# Redesigning an Antibody Fv Against a DUF4160 Protein, One Variant at a Time

The target is a DUF4160 domain-containing protein from Bacteroidota, possibly one domain of a longer chain.

Target sequence: MFSYALLEPGCYYLIQEQENAPVTMVHIHVVSDYCMYVHRYGETEEMVWKKKSDPIFDIIELLSDHVVKDWQEVYNSTEGTYDYEEGED

Starting antibody, heavy chain (HC) and light chain (LC), each numbered sequentially from its first residue: VH: QVQLQQPGAELVKPGASVKLSCKASGYILLFDEMHWVKQRPGRGLEWIGRILPFFGVTKYNEKFKSKATLTVDKPSSTAYMQLSSLTSEDSAVYYCARSENGDKGIIEYWGQGTTVTVSS VL: QAVVTQESALTTSPGETVTLTCRSSTGAVTTSNNPNWVQEKPDHLFTGLIGGTSNRAPGVPARFSGSLIGNKAALTITGAQTEDEAIYFCALLFSNVWVFGGGTKLTVL

Modelled complex:
Amino acid sequence: MFSYALLEPGCYYLIQEQENAPVTMVHIHVVSDYCMYVHRYGETEEMVWKKKSDPIFDIIELLSDHVVKDWQEVYNSTEGTYDYEEGED
Amino acid sequence: QVQLQQPGAELVKPGASVKLSCKASGYILLFDEMHWVKQRPGRGLEWIGRILPFFGVTKYNEKFKSKATLTVDKPSSTAYMQLSSLTSEDSAVYYCARSENGDKGIIEYWGQGTTVTVSS
Amino acid sequence: QAVVTQESALTTSPGETVTLTCRSSTGAVTTSNNPNWVQEKPDHLFTGLIGGTSNRAPGVPARFSGSLIGNKAALTITGAQTEDEAIYFCALLFSNVWVFGGGTKLTVL
């Protein structure tokens, strides 16, 4: 059992918040005394406050800057992914 | 929409390895999961493991950890499963199956399966 | 080691409502087990119908619904059709490992 306190500001992580839950990616924005402001990428994209004590079932991987850059390029290009090739954009 | 293409059959000798392919049509989405499933006649389905194709992150059924290795070639949208040290117990049909964006957990699209026959 | 149990066979008629069940050896089935229902038609044609207990895959007819009933996962076909004759597998997630049931052969006469 891990917690959000282990995550560093400015970093991107692949985590599993609960057992059997899907893998999500989180980006740690702001850290205060007791809380963290987190950009969460799951089924929906959301910004949430987490307590540093909030549990994490598994911290799967700290993403390298290179992987994050590659992800951002794919993410930005895949909005409307399947239909955009026909001049949609 | 999504189609998974697998070769129909592989004939291999005991003790050898085989690498099974599963080519996905369309784009790999960031959180898609590719699953591998074993079916033997009269024995139902066994989950082998899954890989997140974009990140390369795997999870295996402990029963198959020393048997199977999952990889992906992202440029070709092709997932692979290597089976090592083949025995007659490995003779089966092997399916790849894809769940879209993992959070709804629907294992929706299945390949037609590759029949692996291990014989001397 | 978890075992997932399904009826081995069920028979229904066109227009009837039929419910298939999926039981866990470890206790009550919950949404955390992410119940999935997969249909196998002749020549090893597999299609995922339901996941996350009740979420229908795109293109799956509305007569298929998923739920939790009496500590089990359930697949209900409301107004069964002859093309629904197939084998239906349940899959449940235990400690990040999928476990399939033995499958239910549904006959529609």
């Amino acid at each position: 059992m891990f917690s959000y306190a282990l995550l560093e500001p400015g970093c991107y992580y692949l985590i599993q918040e609960q057992e059997n839950a899907p893998v999500t990616m989180v980006h740690i924005h702001v850290v205060s005394d007791y809380c963290m402001y987190v950009h969460r990428y799951g089924e929906t994209e959301e910004m949430v406050w987490k307590k540093k004590s909030d549990p994490i079932f598994d911290i799967i991987e700290l993403l390298s800057d290179h992987v994050v850059k590659d992800w951002q390029e794919v993410y930005n290009s895949t909005e409307g992914t399947y239909d955009y090739e026909e001049g949609e954009d | 929409q999504v189609q998974l293409q697998q070769p129909g059959a592989e004939l291999v000798k005991p003790g050898a390895s085989v690498k099974l392919s599963c080519k996905a049509s369309g784009y790999i989405l960031l959180f898609d999961e590719m699953h591998w499933v074993k079916q033997r006649p009269g024995r139902g389905l066994e989950w082998i493991g899954r890989i997140l194709p974009f990140f390369g992150v795997t999870k295996y059924n402990e029963k198959f950890k020393s048997k199977a290795t999952l990889t992906v070639d992202k440029p070709s949208s092709t997932a692979y499963m290597q089976l090592s040290s083949l025995t007659s117990e490995d003779s089966a049909v092997y399916y790849c199956a894809r769940s879209e964006n993992g959070d709804k957990g629907i294992i929706e699209y299945w390949g037609q399966g590759t029949t692996v026959t291990v014989s001397s | 080691q978890a075992v997932v149990t399904q009826e081995s066979a069920l028979t229904t008629s066109p227009g009837e409502t039929v419910t298939l069940t999926c039981r866990s050896s470890t206790g009550a089935v919950t949404t955390s087990n992410n119940p999935n229902w997969v249909q196998e038609k002749p020549d090893h044609l597999f299609t995922g119908l339901i996941g996350g207990t009740s979420n229908r895959a795109p293109g799956v007819p509305a007569r298929f619904s998923g739920s939790l009933i009496g500590n089990k996962a359930a697949l209900t076909i409301t107004g069964a059709q002859t093309e629904d004759e197939a084998i239906y597998f349940c899959a449940l997630l235990f400690s990040n490992v999928w476990v399939f049931g033995g499958g239910t052969k549904l006959t529609v006469l």

Both the structures and the binding changes described here are computed by models that predict and score interfaces; nothing has been measured.

## 1. HC Phe55Leu

The first variant changes one residue in CDR-H2, the second loop of the heavy chain. In the starting antibody, which is also the first working design, HC Phe55 packs against target Leu14 and Leu63, two greasy side chains. The mutation swaps its aromatic ring for the smaller, branched side chain of leucine.

Predicted affinity class for HC Phe55Leu: severely compromised. The model no longer finds a placement of the antibody that it trusts, so there are no new contacts to read. Leucine is still hydrophobic, which suggests that greasiness alone is not enough here and that the size or aromatic character of phenylalanine matters. The working design keeps Phe55.

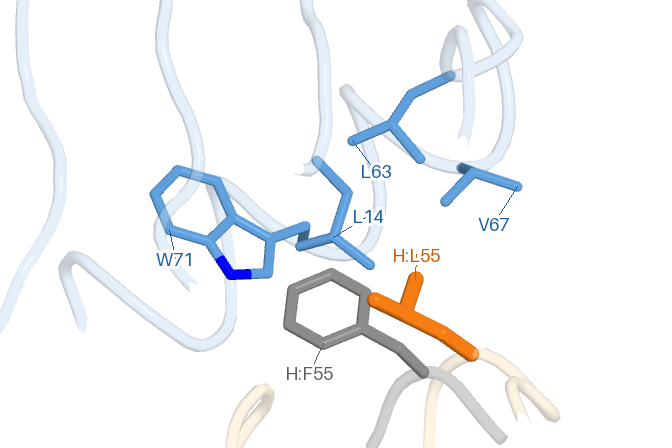
Close-up of HC Phe55Leu, with the old side chain in gray, the new one in orange and target residues Leu14, Leu63, Val67 and Trp71 in blue. Here and below, any dashes link polar atoms that lie close in one sampled model; the discussion ignores those that don't recur across predictions.

## 2. HC Lys104Phe with LC Leu93Phe

This variant carries two mutations. HC Lys104, in CDR-H3, sits at the edge of the interface, only just within reach of target Glu43. LC Leu93, in CDR-L3, packs on target Asn20 and also holds it with a backbone hydrogen bond. Both become phenylalanine.

Together, HC Lys104Phe and LC Leu93Phe are expected to weaken binding. HC Phe104 has no lasting contact with the target. LC Phe93 still packs on Asn20, but its backbone hydrogen bond is gone, and neighboring LC Asn96 loses two of its own hydrogen bonds to Asn20. The thinner bonding around Asn20 probably contributes, though the pair can't be separated. Neither mutation is kept.

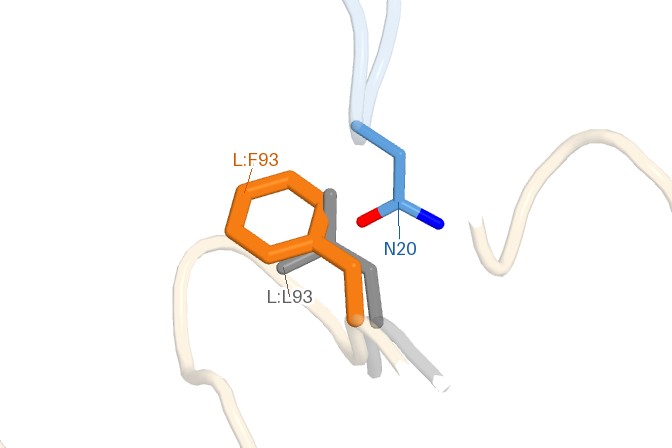
Close-up of LC Leu93Phe beside target Asn20.

## 3. HC Tyr27Met with HC Asp103Tyr

Two heavy-chain mutations come together here. HC Tyr27, in CDR-H1, has no stable contact with the target. HC Asp103, in CDR-H3, lies close to target Glu43, and both carry negative charge. Tyrosine 27 becomes methionine, and aspartate 103 becomes tyrosine.

For this double variant, the interface with the target is predicted to bind better. HC Met27 now packs on target Thr78, while HC Tyr103 sits at the fringe of Glu43. Removing a negative charge that faces another is a plausible source of the gain, but the new Met27 contact arrives at the same time, so the credit stays shared. Both mutations enter the working design.

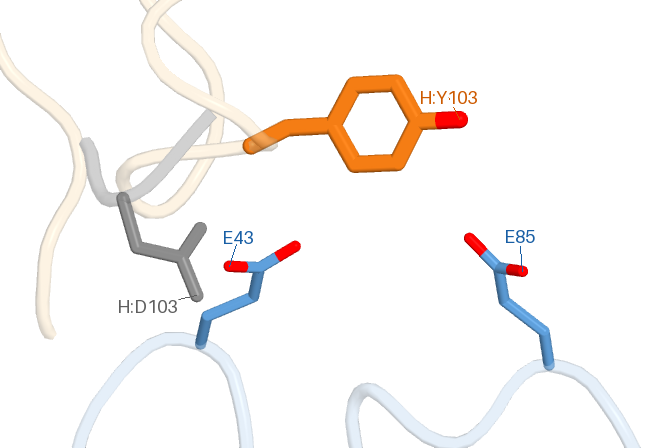
Close-up of HC Asp103Tyr, with the old binder laid onto the new pose and target residues Glu43 and Glu85 drawn.

## 4. HC Leu30Ile with HC Asn101Asp

HC Leu30, in CDR-H1, packs on target Trp71. HC Asn101, in CDR-H3, makes no lasting contact. The variant turns the leucine into isoleucine, a side chain of the same size and greasiness, and gives position 101 a negative charge.

Predicted affinity class for HC Leu30Ile plus HC Asn101Asp: unaltered. Isoleucine packs on Trp71 just as leucine did, and Asp101 is as detached as the asparagine was. One small contact disappears nearby, between HC Phe31 and target Gly42. The like-for-like swap at position 30 probably explains much of the calm, although two small opposing effects could also cancel. The working design does not change.

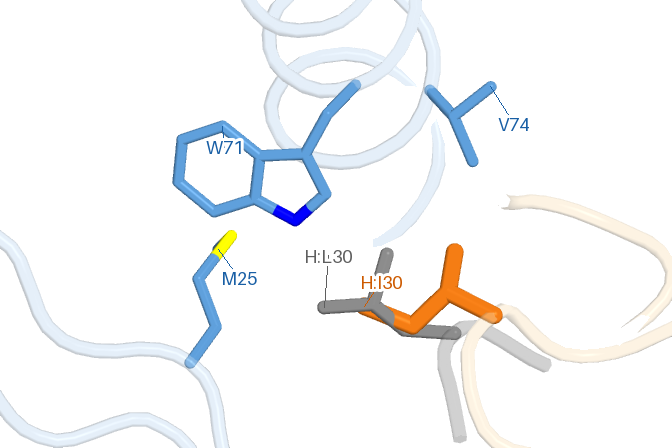
Close-up of HC Leu30Ile with target residues Met25, Trp71 and Val74.

## 5. LC Leu93Thr

LC Leu93 is mutated again, this time alone. It still packs on target Asn20 and hydrogen-bonds to it through its backbone. Threonine is smaller and more polar.

LC Leu93Thr is expected to weaken binding. The new side chain keeps some packing on Asn20, but the backbone hydrogen bond is lost. Less greasy surface and one fewer hydrogen bond are both likely contributors. Leucine stays in the working design.

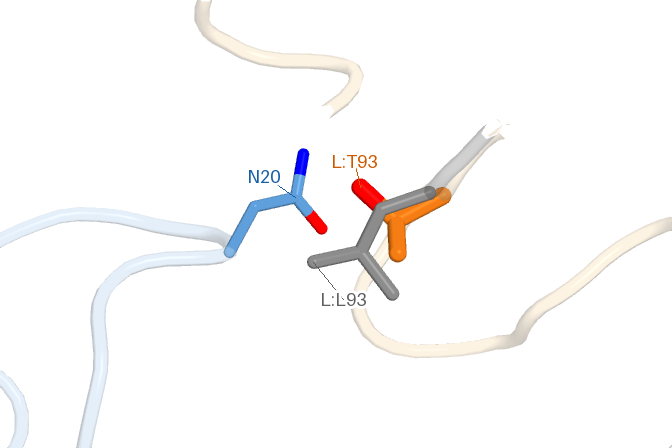
Close-up of LC Leu93Thr beside target Asn20.

## 6. HC Leu52Asp

HC Leu52, in CDR-H2, packs on target Val23, one hydrophobic side chain against another. The mutation puts a negatively charged aspartate in its place.

For the HC Leu52Asp variant, the interface with the target is predicted to bind much worse. Asp52 finds no stable partner, and the whole antibody shifts on the target. HC Leu30 picks up target Val74 and Tyr75, and HC Phe31 moves onto Trp71, giving up Thr24, Met25 and Tyr41. A charged group is a poor match for valine, which probably is why the original arrangement fails. The variant is dropped.

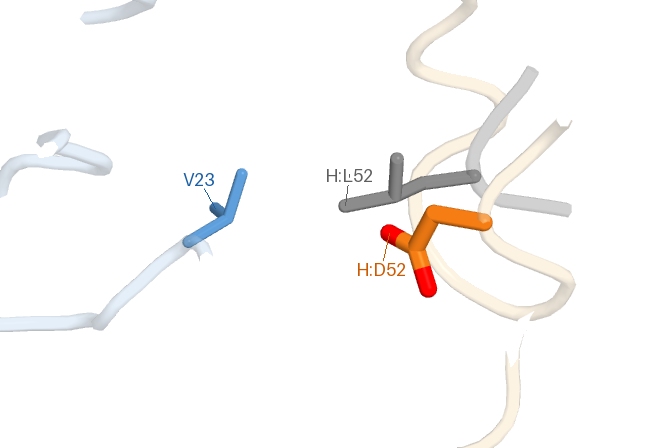
Close-up of HC Leu52Asp with target Val23.

## 7. LC Ser95Asn

LC Ser95, in CDR-L3, makes a hydrogen bond to target Glu19 and a backbone hydrogen bond to target Asn20. Asparagine is also polar and uncharged, but larger.

Predicted affinity class for LC Ser95Asn: unaltered. That is a surprise given the contacts, because both hydrogen bonds disappear and Asn95 merely packs on Glu19. Nothing in the modelled interface clearly accounts for the even result. The working design keeps serine.

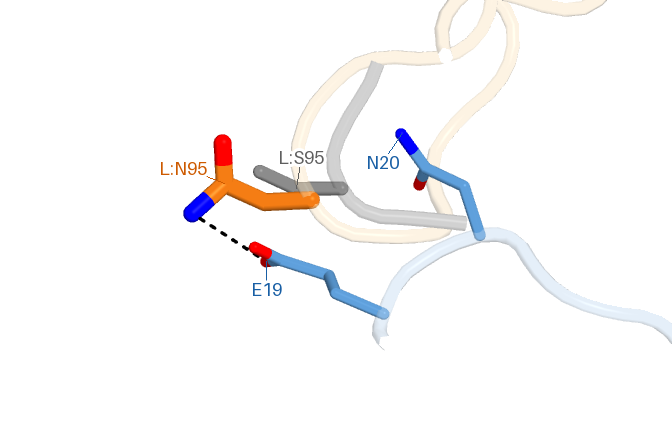
Close-up of LC Ser95Asn with target residues Glu19 and Asn20.

## 8. HC Met27Phe

HC Met27, now part of the working design, packs on target Thr78 from CDR-H1. This variant replaces it with phenylalanine, another large hydrophobic residue but a more rigid one.

HC Met27Phe is expected to leave binding about as it is. Phe27 has no lasting contact with the target, so the touch on Thr78 is lost without a visible penalty. That contact is probably worth little by itself. Methionine remains.

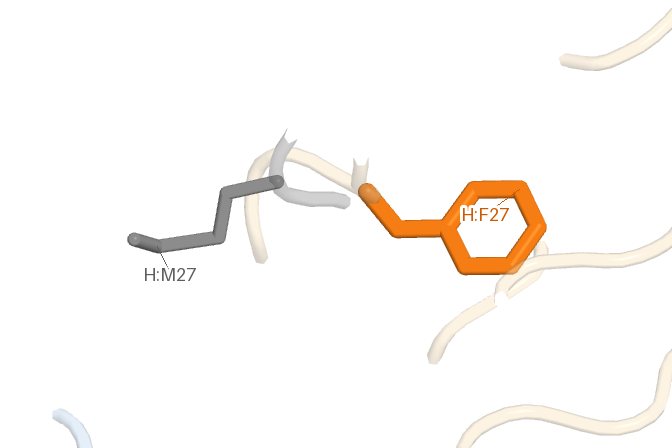
Close-up of HC Met27Phe, with the old binder laid onto the new pose and no target residue close enough to be drawn.

## 9. HC Phe31Leu

HC Phe31, in CDR-H1, reaches a broad stretch of the target: Val23, Thr24, Met25, Tyr41 and Gly42. Leucine keeps the hydrophobic character but gives up the ring.

For the HC Phe31Leu variant, the interface with the target is predicted to bind about equally well. Leu31 holds on to Val23 and Gly42 only, while neighboring HC Leu30 gains Met25. That new contact may offset part of the loss. The working design still carries phenylalanine.

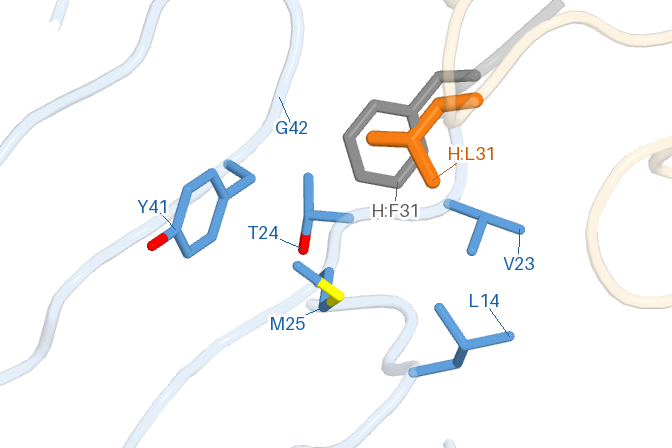
Close-up of HC Phe31Leu with target residues Leu14, Val23, Thr24, Met25, Tyr41 and Gly42.

## 10. HC Phe31Trp

The same HC Phe31, with the same five target neighbors, now becomes tryptophan, the largest aromatic side chain.

Predicted affinity class for HC Phe31Trp: unaltered. Trp31 keeps all five neighbors and adds Leu14. Around it, HC Leu30 gains Val74 and Tyr75, and HC Phe55 gains Trp71. So many added contacts might be expected to help, and the model does not show why they don't. Phenylalanine stays.

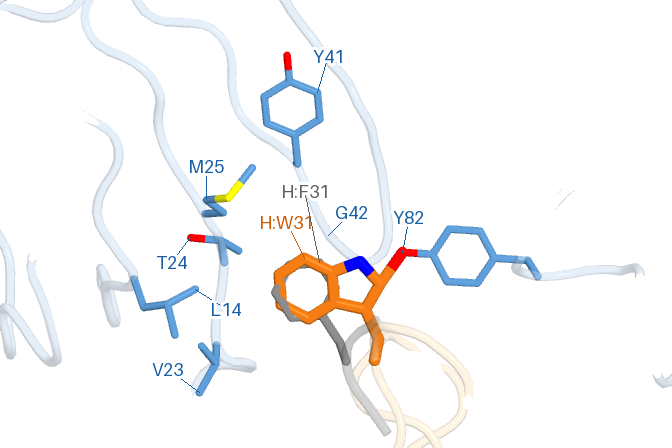
Close-up of HC Phe31Trp with target residues Leu14, Val23, Thr24, Met25, Tyr41, Gly42 and Tyr82.

## 11. HC Phe55Gly

In the current working design, HC Phe55 packs on four hydrophobic target residues: Leu14, Met25, Leu63 and Val67. Glycine removes its side chain altogether.

HC Phe55Gly is expected to weaken binding severely. As with leucine at this position, the model has no placement of the antibody it can stand behind. With no side chain, glycine has nothing to offer the greasy surface that the ring covered, which is the likely reason. The working design keeps Phe55.

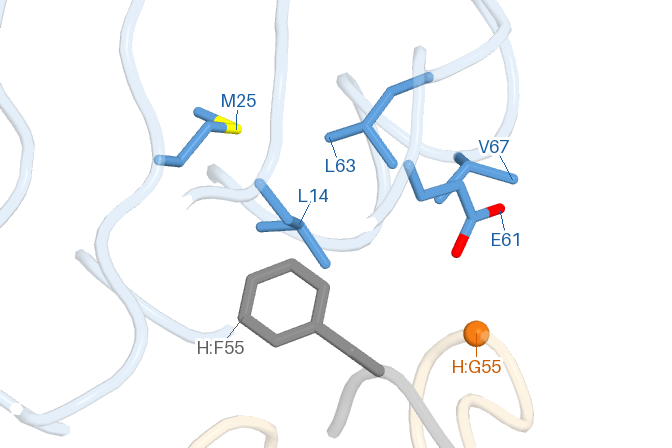
Close-up of HC Phe55Gly with target residues Leu14, Met25, Glu61, Leu63 and Val67.

## 12. LC Leu93Pro with LC Asn96Asp

Two CDR-L3 residues change together. LC Leu93 packs on target Asn20 and bonds to it through its backbone. LC Asn96 hydrogen-bonds to target Gln16 and, through both its backbone and its side chain, to Asn20. Leucine becomes proline, and asparagine becomes aspartate.

For this double variant, the interface with the target is predicted to bind worse. Asp96 retains every contact that Asn96 made. Pro93 packs on Asn20 but loses the backbone hydrogen bond. LC Ser32 and LC Ser95 also lose their backbone hydrogen bonds to Asn20, with Ser95 forming one to Glu19 instead. The loosened hold on Asn20 is a reasonable suspect, but the two mutations are not separated. Neither is adopted.

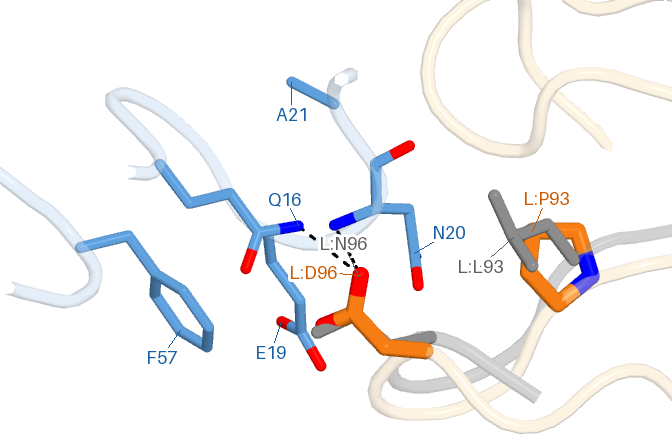
Close-up of LC Leu93Pro and LC Asn96Asp with target residues Gln16, Glu19, Asn20, Ala21 and Phe57.

## 13. HC Phe55Ile with HC Tyr103Lys

HC Phe55 still covers target Leu14, Met25, Leu63 and Val67, and HC Tyr103 lies at the fringe of Glu43. Here the phenylalanine becomes isoleucine, and the tyrosine becomes a positively charged lysine.

Predicted affinity class for HC Phe55Ile plus HC Tyr103Lys: severely compromised. Ile55 keeps only Leu14, and the antibody shifts on the target. Lys103 comes marginally near Pro22, Gly42 and Glu43, so placing a positive charge near the glutamate doesn't rescue the variant. Losing the large ring at position 55 probably matters, although the lysine's share is unknown. The working design is retained.

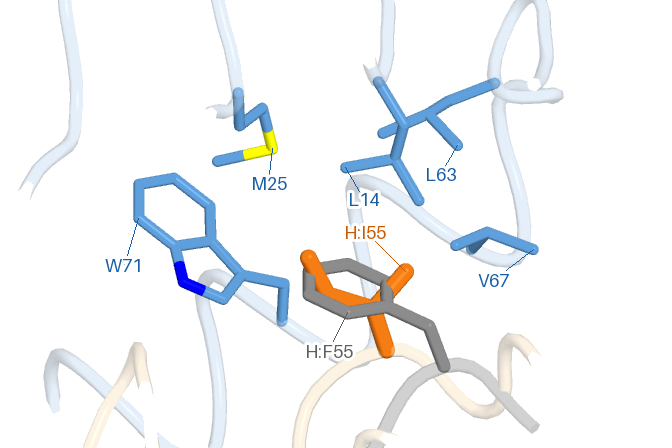
Close-up of HC Phe55Ile with target residues Leu14, Met25, Leu63, Val67 and Trp71.

## 14. HC Phe31Tyr

HC Phe31 packs on target Val23, Thr24, Met25, Tyr41 and Gly42. Tyrosine keeps the aromatic ring and adds a hydroxyl group.

HC Phe31Tyr is expected to improve binding. Tyr31 packs on fewer residues, Thr24 and Tyr41, but its side chain now hydrogen-bonds to the backbone of Met25 and Tyr41. Nearby, HC Tyr103 gains a hydrogen bond to Thr24, and HC Lys104 forms a salt bridge with Glu43. The added polarity is the likely advantage, since neither leucine nor tryptophan formed such bonds here. Tyr31 joins the working design.

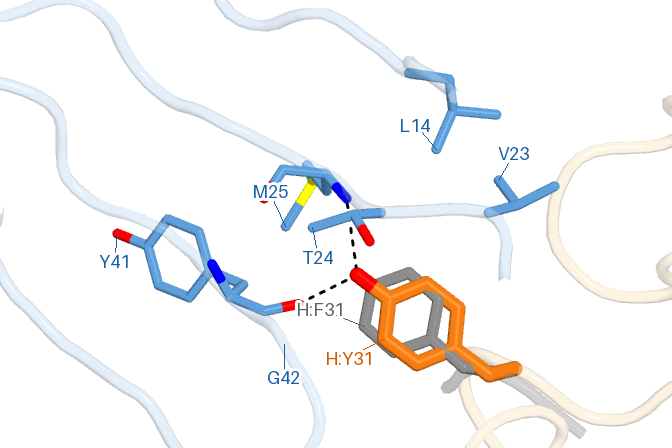
Close-up of HC Phe31Tyr with target residues Leu14, Val23, Thr24, Met25, Tyr41 and Gly42.

## 15. HC Tyr31Trp with HC Phe55Ile

This pair changes two contact residues. HC Tyr31 packs on target Thr24 and Tyr41 and hydrogen-bonds to the backbone of Met25 and Tyr41. HC Phe55 packs on Leu14, Met25, Leu63 and Val67. They become tryptophan and isoleucine.

For this double variant, the interface with the target is predicted to bind much worse. The antibody shifts: Trp31 lands on Trp71, and Ile55 touches only Leu14 and Glu61. HC Phe54 gains Val67, but HC Leu52 loses Val23, HC Val57 loses Leu14, and HC Tyr103 loses its hydrogen bond to Thr24. Lost hydrogen bonding at 31 and lost aromatic bulk at 55 could both contribute. Neither mutation is carried forward.

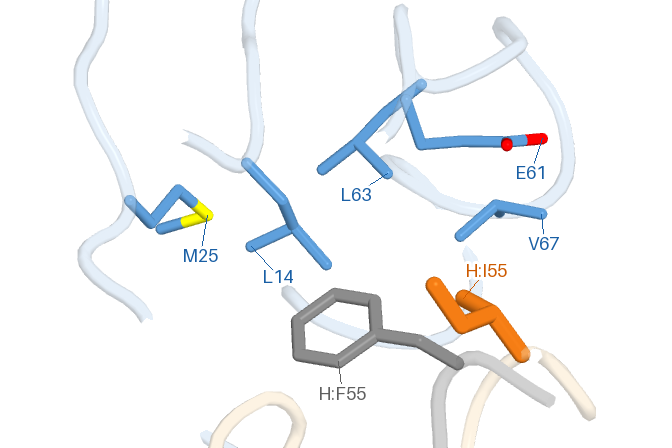
Close-up of HC Phe55Ile with target residues Leu14, Met25, Glu61, Leu63 and Val67.

## 16. LC Leu93Arg

LC Leu93 is still packed on target Asn20 and joined to it by a backbone hydrogen bond. Arginine brings a much longer side chain and a positive charge.

Predicted affinity class for LC Leu93Arg: severely compromised. Arg93 has only a marginal contact with Asn20, and the antibody shifts. HC Val57 gains Glu61, and HC Asn101 gains Pro22 and a hydrogen bond to the backbone of Val23. In exchange, HC Tyr31 loses its packing on Tyr41, and HC Tyr103 loses Gly42 and its hydrogen bond to Thr24. The long, charged side chain probably doesn't fit where leucine did. Leucine stays.

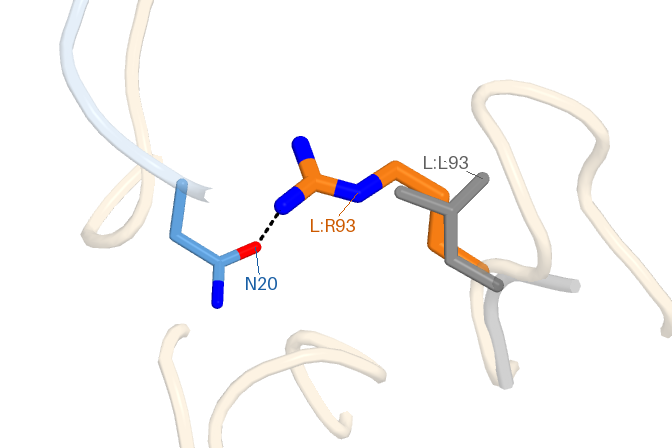
Close-up of LC Leu93Arg, with the old binder laid onto the new pose and target Asn20 drawn.

## 17. HC Tyr31Phe with LC Phe94Tyr

HC Tyr31 has its packing on target Thr24 and Tyr41 and its hydrogen bonds to the backbone of Met25 and Tyr41. LC Phe94, in CDR-L3, is only marginally in contact with target Asn20. One mutation removes a hydroxyl group, and the other adds one.

Together, HC Tyr31Phe and LC Phe94Tyr are expected to weaken binding. Phe31 packs on Thr24, Met25, Tyr41 and Gly42 but makes no hydrogen bonds. HC Tyr103 loses its packing on Pro22 and Gly42 and its hydrogen bond to Thr24, while HC Phe54 gains Val74. LC Tyr94 is as marginal as phenylalanine was. The missing hydroxyl at position 31 is the likelier cause, though the light-chain change can't be ruled out. The working design keeps Tyr31 and Phe94.

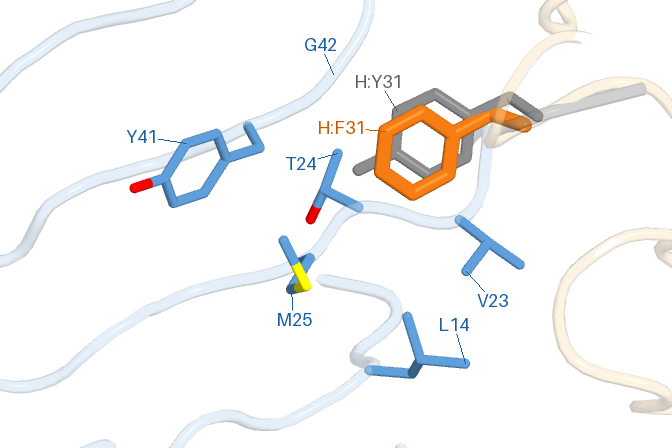
Close-up of HC Tyr31Phe with target residues Leu14, Val23, Thr24, Met25, Tyr41 and Gly42.

## The best design overall

The best design is the one reached with HC Phe31Tyr. It differs from the starting antibody by three heavy-chain mutations, Tyr27Met, Phe31Tyr and Asp103Tyr, and is predicted to bind far better.

Final antibody, heavy and light chains: VH: QVQLQQPGAELVKPGASVKLSCKASGMILLYDEMHWVKQRPGRGLEWIGRILPFFGVTKYNEKFKSKATLTVDKPSSTAYMQLSSLTSEDSAVYYCARSENGYKGIIEYWGQGTTVTVSS VL: QAVVTQESALTTSPGETVTLTCRSSTGAVTTSNNPNWVQEKPDHLFTGLIGGTSNRAPGVPARFSGSLIGNKAALTITGAQTEDEAIYFCALLFSNVWVFGGGTKLTVL

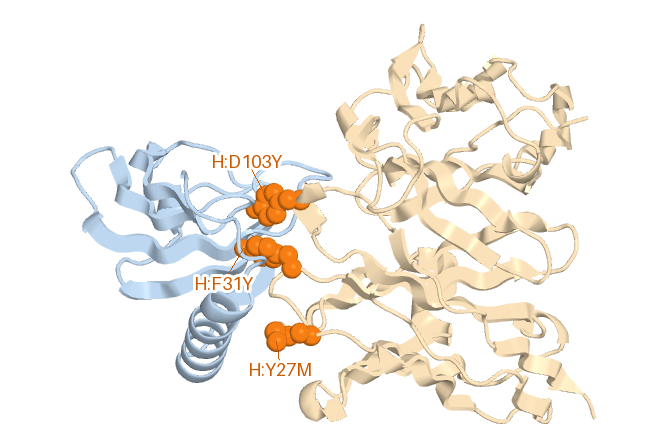
The whole final complex, with the target in pale blue, the binder in pale orange and the side chains that differ from the start as orange spheres.

## What this target wants from a binder

The predictions favor a large aromatic side chain at HC 55, set against target Leu14, Met25, Leu63 and Val67. Phenylalanine is the only residue that holds up there: leucine and glycine each fail badly alone, and isoleucine appears only in double variants that fail just as badly. Nearby, HC Leu52 should stay hydrophobic against Val23, and a negative charge is to be avoided. HC Leu30 also suits its place on Trp71, where isoleucine seems an acceptable substitute.

At HC 31, the predictions favor an aromatic ring that can also hydrogen-bond. Tyrosine beats phenylalanine, while leucine and tryptophan only match phenylalanine. Near Glu43, they favor avoiding negative charge at HC 103 and keeping the lysine at HC 104, but both lessons rest partly on paired mutations. HC 27 looks forgiving, at least between methionine and phenylalanine.

On the light chain, the key is target Asn20. LC Leu93 is best left alone: threonine and arginine weaken predicted binding by themselves, and phenylalanine and proline do so in pairs. LC Asn96 makes several hydrogen bonds worth keeping, though aspartate there was never tested alone. LC Ser95 tolerates asparagine, a reminder that not every hydrogen bond in a model carries weight.